# A minibinder at the phenylalanine–histidine site of a bacterial protein

A phenylalanine ends a short helix on the target, just ahead of a histidine-bearing loop. The target is a bacterial pyridoxamine 5'-phosphate oxidase N-terminal domain-containing protein, and the binder is a 77-residue helical miniprotein. All structures and binding effects here are computed, and none is measured.

Target sequence: MMNEQVKKILENNLWEAATVCSKGFPNVVPVGFKAVLDDGRLAIGDVFLKQTLENIEANHRIAISAFDPKTTEGYQIKGRADYVTDGPVVEKFKALAEELFHGACTTKGAVIITPEKIVVTTPGPDNKKILPLE

Starting binder: SKLKESFRRMLADLTDNVIIPFAKAQALQYVIEEVGPDEEVKRAIEERLASTDSPLVKQTARNLLAVWEQVKAEANN

Structure prediction before any mutation:
């Protein structure tokens, strides 16, 4: 399960999703169509992903950064990304797409992120601490 | 069409929450690009721009008008 403070920041703020191509060139894009799963994994709904998906297919590496600009509370989540086109997470995003987009578009799949390292980015005494995984 | 109806509904649902407008702005732009330089779409954006006091929603609507104008210009080439 995701730490409640981390979950709060992830749910209430945009994510910057960082991936790299096979030659090491970084790609960073904002992501709003996303969720924290009950088992502590993260998910991104695929409606318009392009370079992010290519990079994930090549090496399965992703980093997520999120912070609250009002408080500066923030975290970096590094992990493995896997792309799926069916199953309960994809169905969750299809339901969210219907609610948000009213049928204009839907999700083609989802990026599932298994956290491997969670780093506190909040300035102050906890900065750079590594949080335990569940 | 159903796509234009969805467009109007997404415009109406825009809020001050940065997460929601960001995701919806991408979908709204997609619809403009799929439908083309449709005058009903332009009017819907203009109506939303006029109906809100939210700076975030206003800026989103202005950006969508710019996309609409770009799509129109490309269609005329």
């Amino acid at each position: 399960m995701m730490n409640e403070q981390v979950k709060k920041i992830l749910e209430n703020n945009l994510w910057e999703a960082a991936t790299v191509c096979s030659k090491g060139f970084p790609n960073v894009v904002p992501v709003g169509f996303k969720a924290v799963l009950d088992d502590g994994r993260l998910a991104i709904g695929d409606v318009f992903l392009k370079q992010t998906l290519e990079n994930i297919e090549a090496n399965h590496r992703i980093a997520i950064s999120a912070f609250d600009p009002k408080t500066t509370e923030g975290y970096q989540i590094k992990g493995r990304a896997d792309y799926v086109t069916d199953g309960p997470v994809v169905e969750k995003f299809k339901a969210l797409a219907e609610e948000l987009f009213h049928g204009a578009c839907t999700t083609k799949g989802a990026v599932i992120i298994t956290p491997e390292k969670i780093v506190v980015t909040t300035p102050g005494p906890d900065n750079k601490k590594i949080l335990p995984l569940e | 069409s159903k796509l234009k109806e969805s467009f109007r509904r997404m415009l109406a649902d825009l809020t001050d929450n940065v997460i929601i407008p960001f995701a919806k702005a991408q979908a709204l732009q997609y619809v403009i690009e799929e439908v083309g330089p449709d005058e009903e779409v332009k009017r819907a954006i203009e109506e939303r721009l006029a109906s809100t006091d939210s700076p975030l929603v206003k800026q989103t609507a202005r950006n969508l008008l710019a996309v609409w104008e770009q799509v129109k210009a490309e269609a005329n080439n």

The phenylalanine is target F101. Binder helix 1 runs past it and along target H102 and A104, while helix 2 stretches from target N12–L14 across L100 and F101 to F48 and C105. Every edit is made in the binder, and each mutant is compared with the reference, the best design so far.

## Around target F48 and the H102 loop

With D13E/Y30E, engagement with the target likely fades. Binder E13 keeps the aspartate's hydrogen bond to target H102 and adds some packing. Binder E30 still meets target F48 but loses the tyrosine's contact with C105, so a carboxylate may be a poor substitute for a ring on this nonpolar patch.

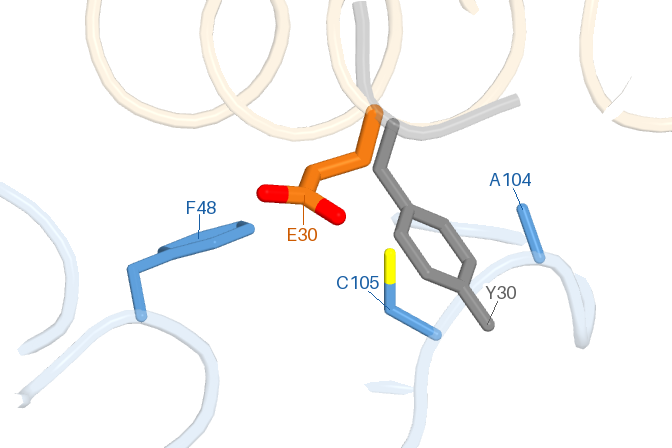
Y30E near target F48, A104 and C105, with the old side chain gray, the new one orange and target residues blue. Here and below, any dashes link polar atoms that lie close in one sampled model; the text follows the consensus of the predictions, so the two can differ.

Set against the reference, A27F/Y30L is predicted to bind far worse. No reliable complex emerges. Binder A27 lies directly against target F101, where a phenyl ring may not fit, although the loss of Y30 could also contribute.

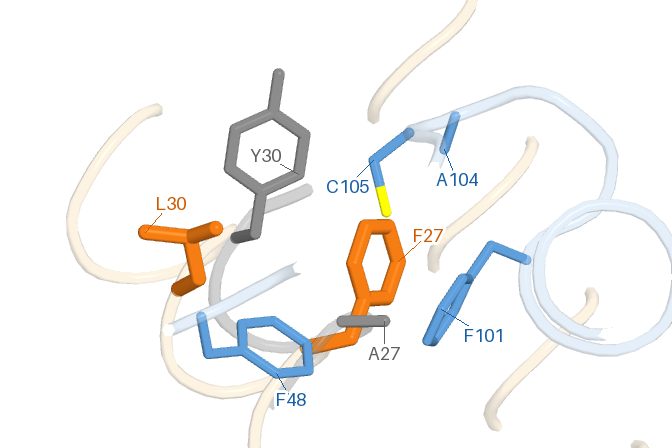
A27F and Y30L with target F48, F101, A104 and C105.

S6L/A23F is a much weaker predicted binder than the reference. Its placement is uncertain. Both edits enlarge small interface residues: binder S6 hydrogen-bonds to the backbone of target H102, and A23 rests on target F101. Crowding at either is plausible.

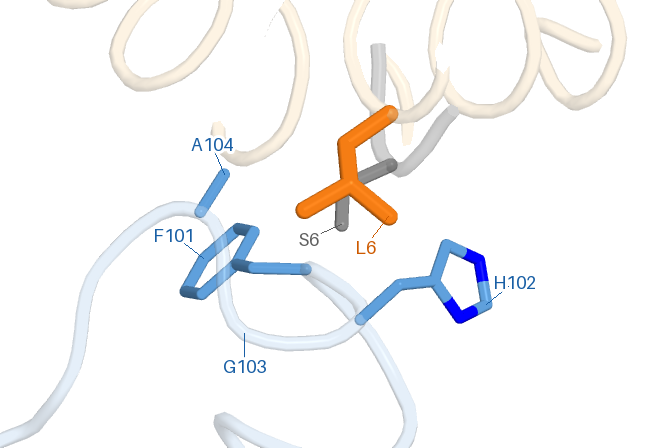
S6L beside target F101, H102, G103 and A104.

L3S/R9S likely weakens engagement sharply. The model cannot dock it with confidence. The edits shorten binder L3, which covers target A104, and R9, which hydrogen-bonds to target H102, but their effects cannot be separated.

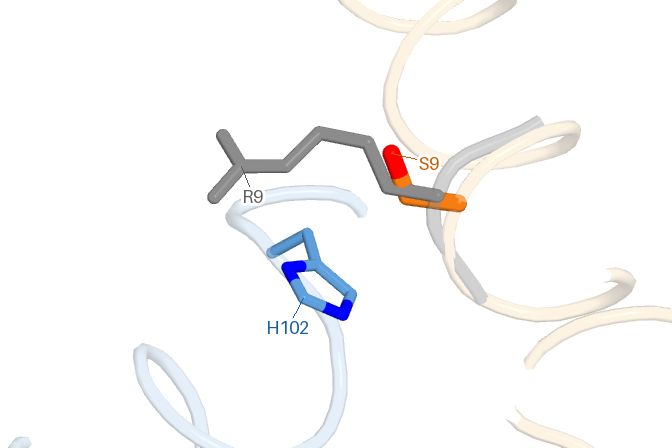
R9S next to target H102.

R9K/K24L is computed to be about level with the reference. Binder K9 lies against target H102 without the arginine's hydrogen bond. L24 extends the lysine's contact with target L100 to F101, while binder A23 loses touch with that ring. Gains and losses may cancel.

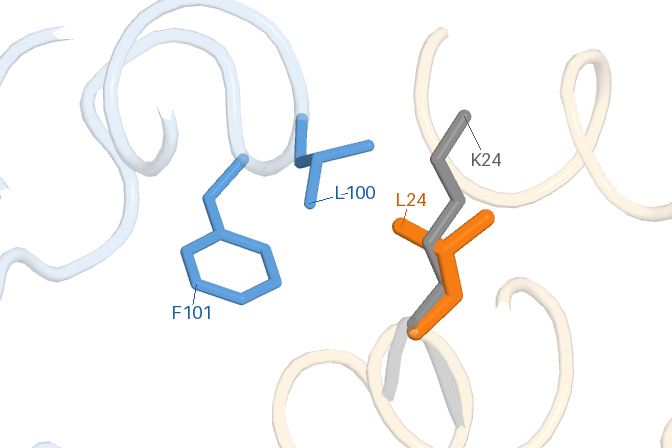
K24L with target L100 and F101.

L3V/R9S is expected to bind far more weakly than the reference. Again there is no convincing complex. Keeping binder position 3 hydrophobic does not rescue R9S, which casts suspicion on that serine without isolating it.

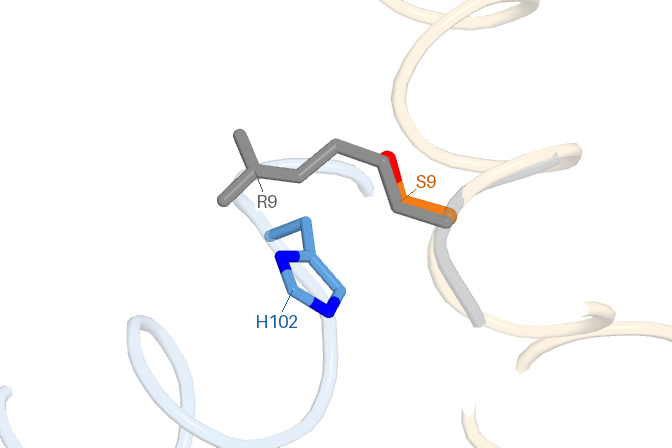
R9S and target H102.

## Across target L100, F101 and the G32 loop

Under R9L/M10E/F22Q/A27Y, engagement likely falls steeply. No dependable binding mode is found. Binder M10 and F22, which cover target F101 and L14/P30 respectively, turn polar; A27 becomes bulky; and position 9 gives up its hydrogen-bonding group. Any of these could be costly.

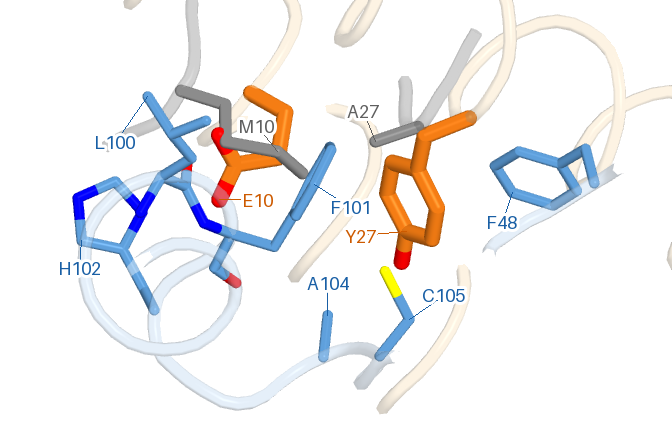
A27Y and M10E among target F48, L100, F101, H102, A104 and C105.

Compared with the reference, R9G/A23T/L28M/V67A shows far superior predicted binding. Where alanine meets only target F101, binder T23 also reaches G32 and F33 and hydrogen-bonds to the G32 backbone. A small side chain with both a methyl and a hydroxyl plausibly suits this junction of aromatic rings and exposed backbone. Binder F22 picks up target V31, and K24 trades packing on target L100 for a hydrogen bond to its backbone.

Binder G9 only grazes target H102, so the arginine is dispensable here, and M28 and A67 make no lasting target contact. T23 is the most visible explanation, but it is not tested alone. All four edits carry forward into the new reference.

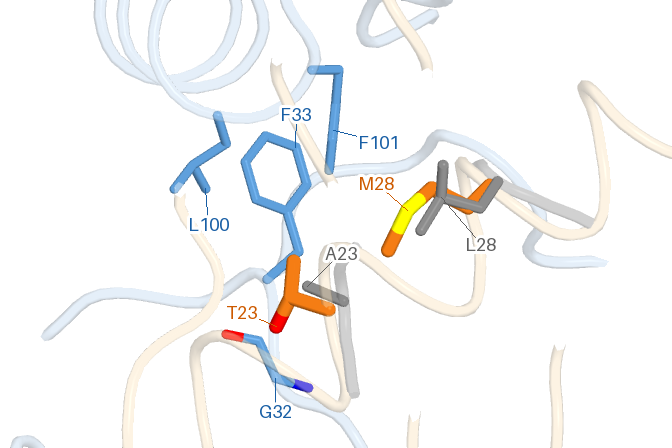
A23T and L28M, shown with target G32, F33, L100 and F101.

T15P/V18P is essentially no different from the reference in predicted binding. Binder P15 stays off the target, and P18 brushes target N12 as well as L14. Binder D13 and K24 lose their hydrogen bonds, while I19 gains target K34 and I20 gains L100. The loop and the start of helix 2 seem to tolerate proline.

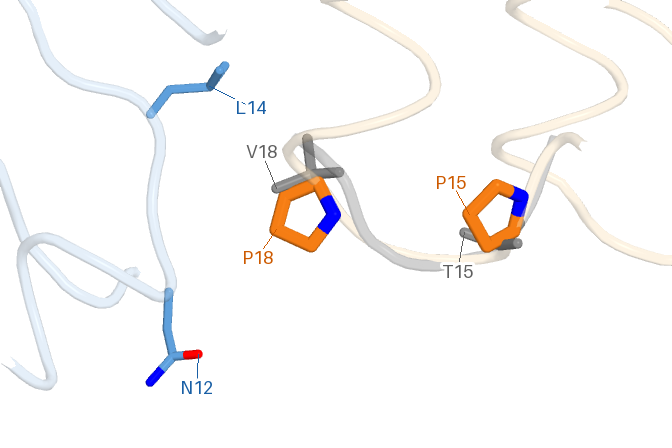
V18P and T15P near target N12 and L14.

With L3S/S6A, engagement likely holds steady. Binder S3 leaves target A104, and A6 keeps the packing on target H102 and A104 without the serine's hydrogen bond. Neither the leucine nor that hydroxyl appears essential in this background.

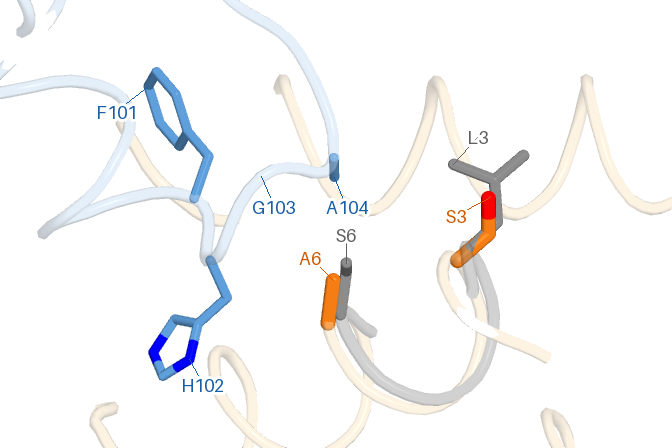
S6A and L3S along target F101, H102, G103 and A104.

I20K/P21A comes out superior to the reference in modelled binding. Binder K20 settles against target L100, which the isoleucine hardly reaches, presumably using its long hydrocarbon stem. A21 makes no sustained target contact, but replacing proline may regularize helix 2. Binder V18 and I19 gain target L14 and K34 respectively, while F22 loses V31. Both edits join the reference.

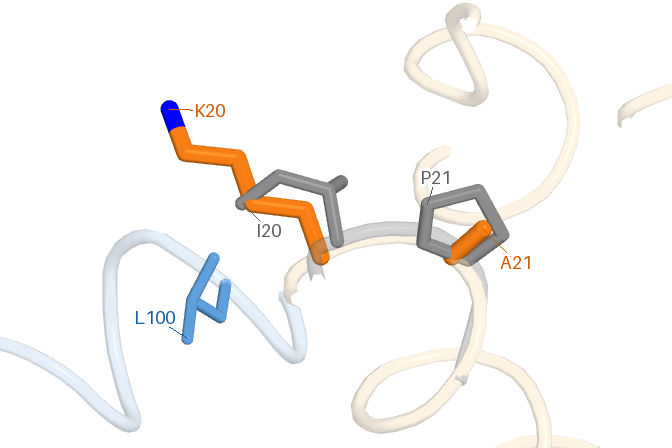
I20K against target L100.

M10K/V18L is predicted to be a far weaker binder than the reference. Its position on the target is unresolved. Binder M10 covers target F101, and both charged replacements tried there accompany large losses, suggesting a need for a nonpolar side chain. The larger L18, replacing a valine beside target L14, may share the blame.

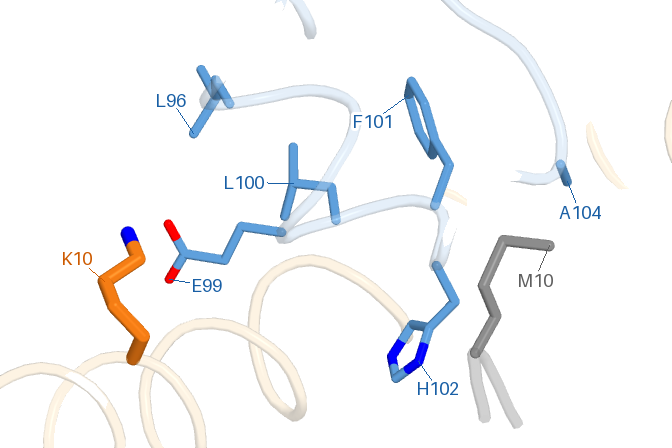
M10K laid onto the earlier design's pose, with target L96, E99, L100, F101, H102 and A104.

D13E/V18P likely leaves engagement about the same. Binder E13 again keeps the hydrogen bond to target H102, while P18 loosens contact with target L14. Binder K20 slips off target L100, and Y30 gains C105. This tolerance of E13 points to Y30E as the likelier liability in D13E/Y30E.

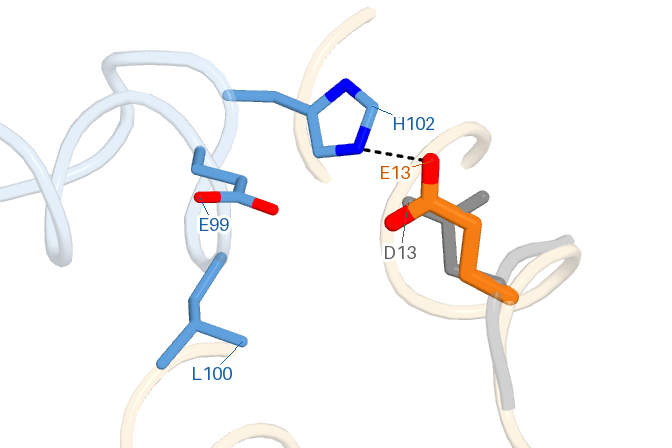
D13E beside target E99, L100 and H102.

## Along helix 2, from target N12 to C105

Against the reference, S6L/I19Y/T23N/Q26L has far inferior predicted binding. No trustworthy complex forms. Binder I19 normally nestles among target N12, N13, G32 and K34, T23 against F33 and F101, and Q26 against F48. All three change, and S6L recurs, so no single cause can be assigned.

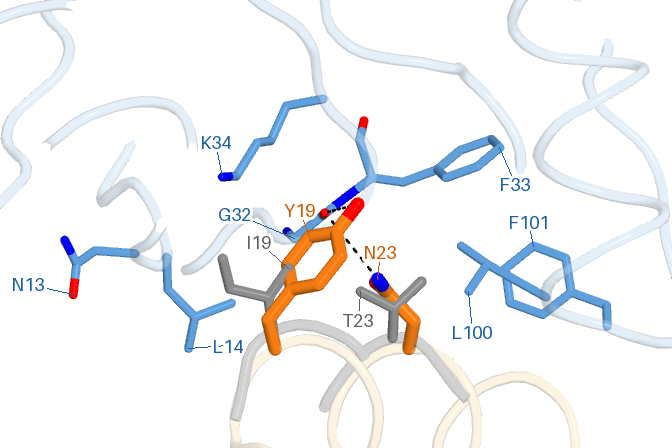
I19Y and T23N with target N13, L14, G32, F33, K34, L100 and F101.

F22L/A27I is expected to be a much weaker binder than the reference. Binder L22 retains target L14 and P30, and I27 adds F48 and C105 to the alanine's contact with F101. Yet binder I19 loses target K34, and K24 loses its hydrogen bond to L100. The added bulk may shift the helix, or leucine may cover less than phenylalanine; more neighbours need not mean a better fit.

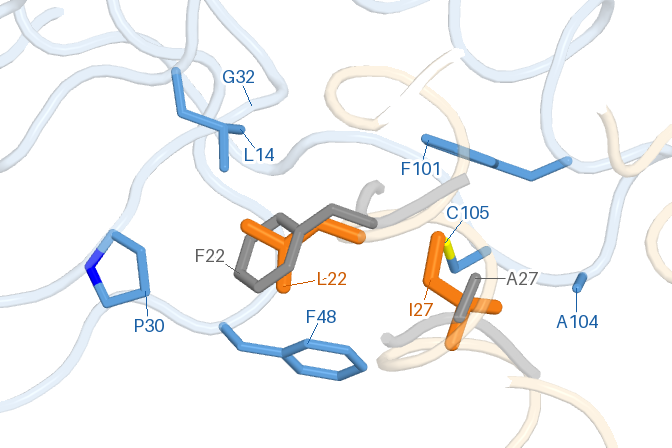
F22L and A27I with target L14, P30, G32, F48, F101, A104 and C105.

With F7L/K24L, engagement likely intensifies. Binder L24 exchanges the lysine's backbone hydrogen bond to target L100 for packing on L100 and F101, a natural match for leucine. Binder Y30 gains target C105 as V18 eases off L14. Position 7 has no persistent target contact with either residue. Since K24L is neutral alongside R9K, the gain may depend on L7 or on the intervening edits. Both edits enter the reference.

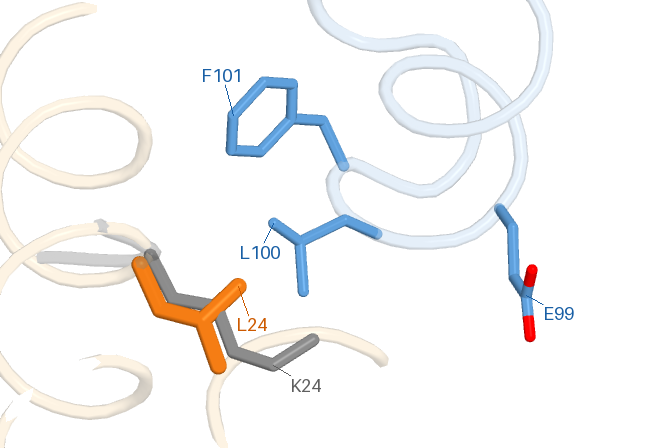
K24L near target E99, L100 and F101.

L3Y/I19R is computed to bind far worse than the reference. Binder Y3 does not hold the leucine's contact with target A104. R19 touches target N13 and L14 but gives up N12, G32 and K34, and its positive charge sits near that of K34. Binder K20 also leaves target L100. As L3S is tolerated, repulsion and poorer fit at position 19 are the likelier causes.

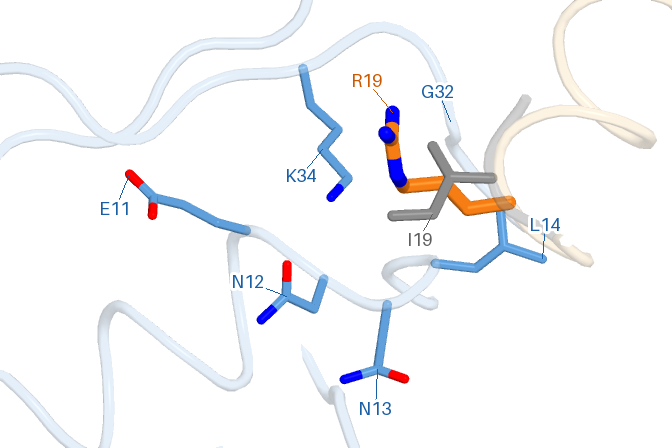
I19R among target E11, N12, N13, L14, G32 and K34.

K2R/V18P/T23I/L24K is a far weaker predicted binder than the reference. Binder R2 and P18 stay clear of the target. I23 adds target G32 and L100 to the threonine's F33 and F101, but is larger and has no hydroxyl. Binder K24 gives up target F101, and Y30 loses C105. With V18P tolerated earlier, positions 23 and 24 are the main suspects.

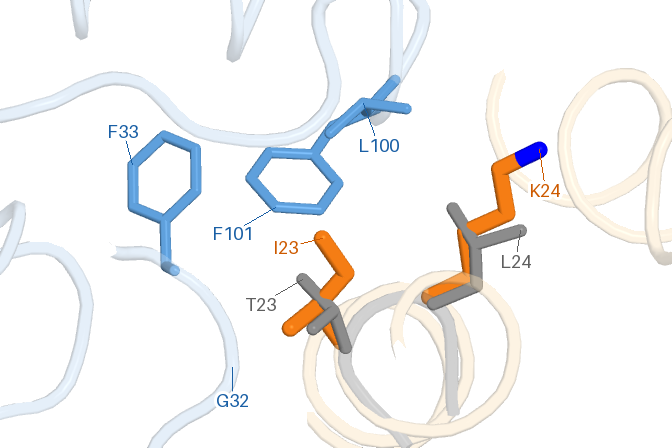
T23I and L24K with target G32, F33, L100 and F101.

With I19P/A27R, engagement likely drops sharply. Binder P19 keeps target N12 and N13 but lets go of G32 and K34. R27 spreads from target F101 to F48, A104 and C105 and hydrogen-bonds to the A104 backbone, while binder L24 loses F101 and Y30 loses C105. New backbone hydrogen bonds from binder G9 and T23 evidently do not compensate, perhaps because the arginine displaces better packing.

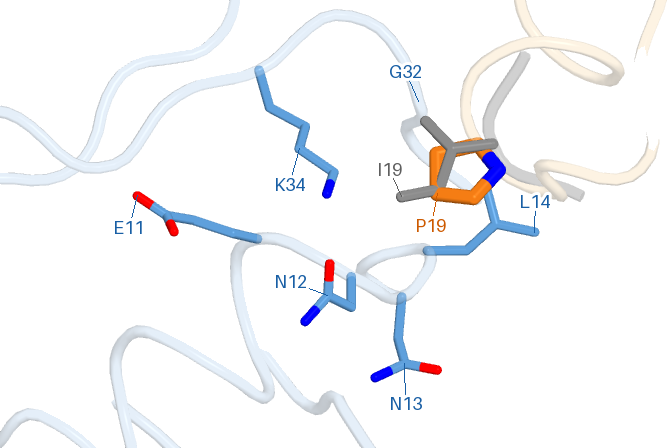
I19P beside target E11, N12, N13, L14, G32 and K34.

## What the site asks of a binder

The best design carries F7L/R9G/I20K/P21A/A23T/K24L/L28M/V67A. It is predicted to bind far better than the starting binder, with a confidently modelled interface.

Final binder: SKLKESLRGMLADLTDNVIKAFTLAQAMQYVIEEVGPDEEVKRAIEERLASTDSPLVKQTARNLLAAWEQVKAEANN

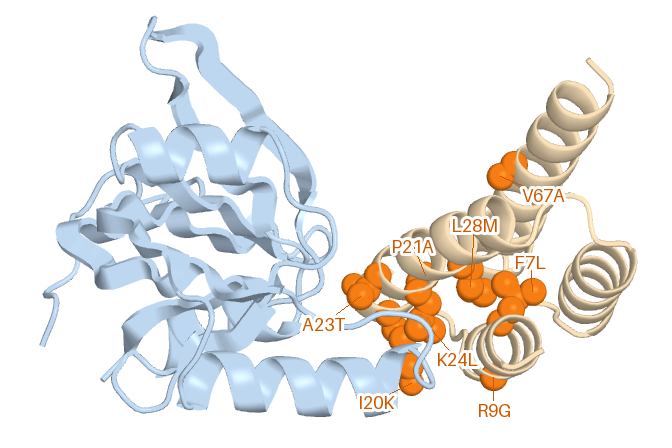
The final complex, with the target pale blue, the binder pale orange and side chains that differ from the start as orange spheres.

The predictions favor a close, largely nonpolar collar around target F101: methionine at binder position 10, threonine at 23, leucine at 24 and alanine at 27. T23 also meets target F33, though its hydrogen bond to G32 does not persist in the final model. Binder K20 joins L24 on target L100. On one flank, the models favor binder I19 among target N12, N13, G32 and K34, and F22 over L14 and P30. On the other, they retain binder Q26 on target F48 and favor Y30 across F48 and C105.

The target's H102 loop appears more forgiving. It accepts serine or alanine at binder position 6 and aspartate or glutamate at 13, and the improved designs can do without L3 or R9.

The predictions disfavor bulk at binder positions 6 and 27, anything larger than threonine at 23, charge at 10 or 30, and replacing I19, particularly with a positive residue beside target K34. Because every mutant combines edits, these preferences remain inferences, best supported where several different substitutions point the same way, as at positions 19, 23 and 27.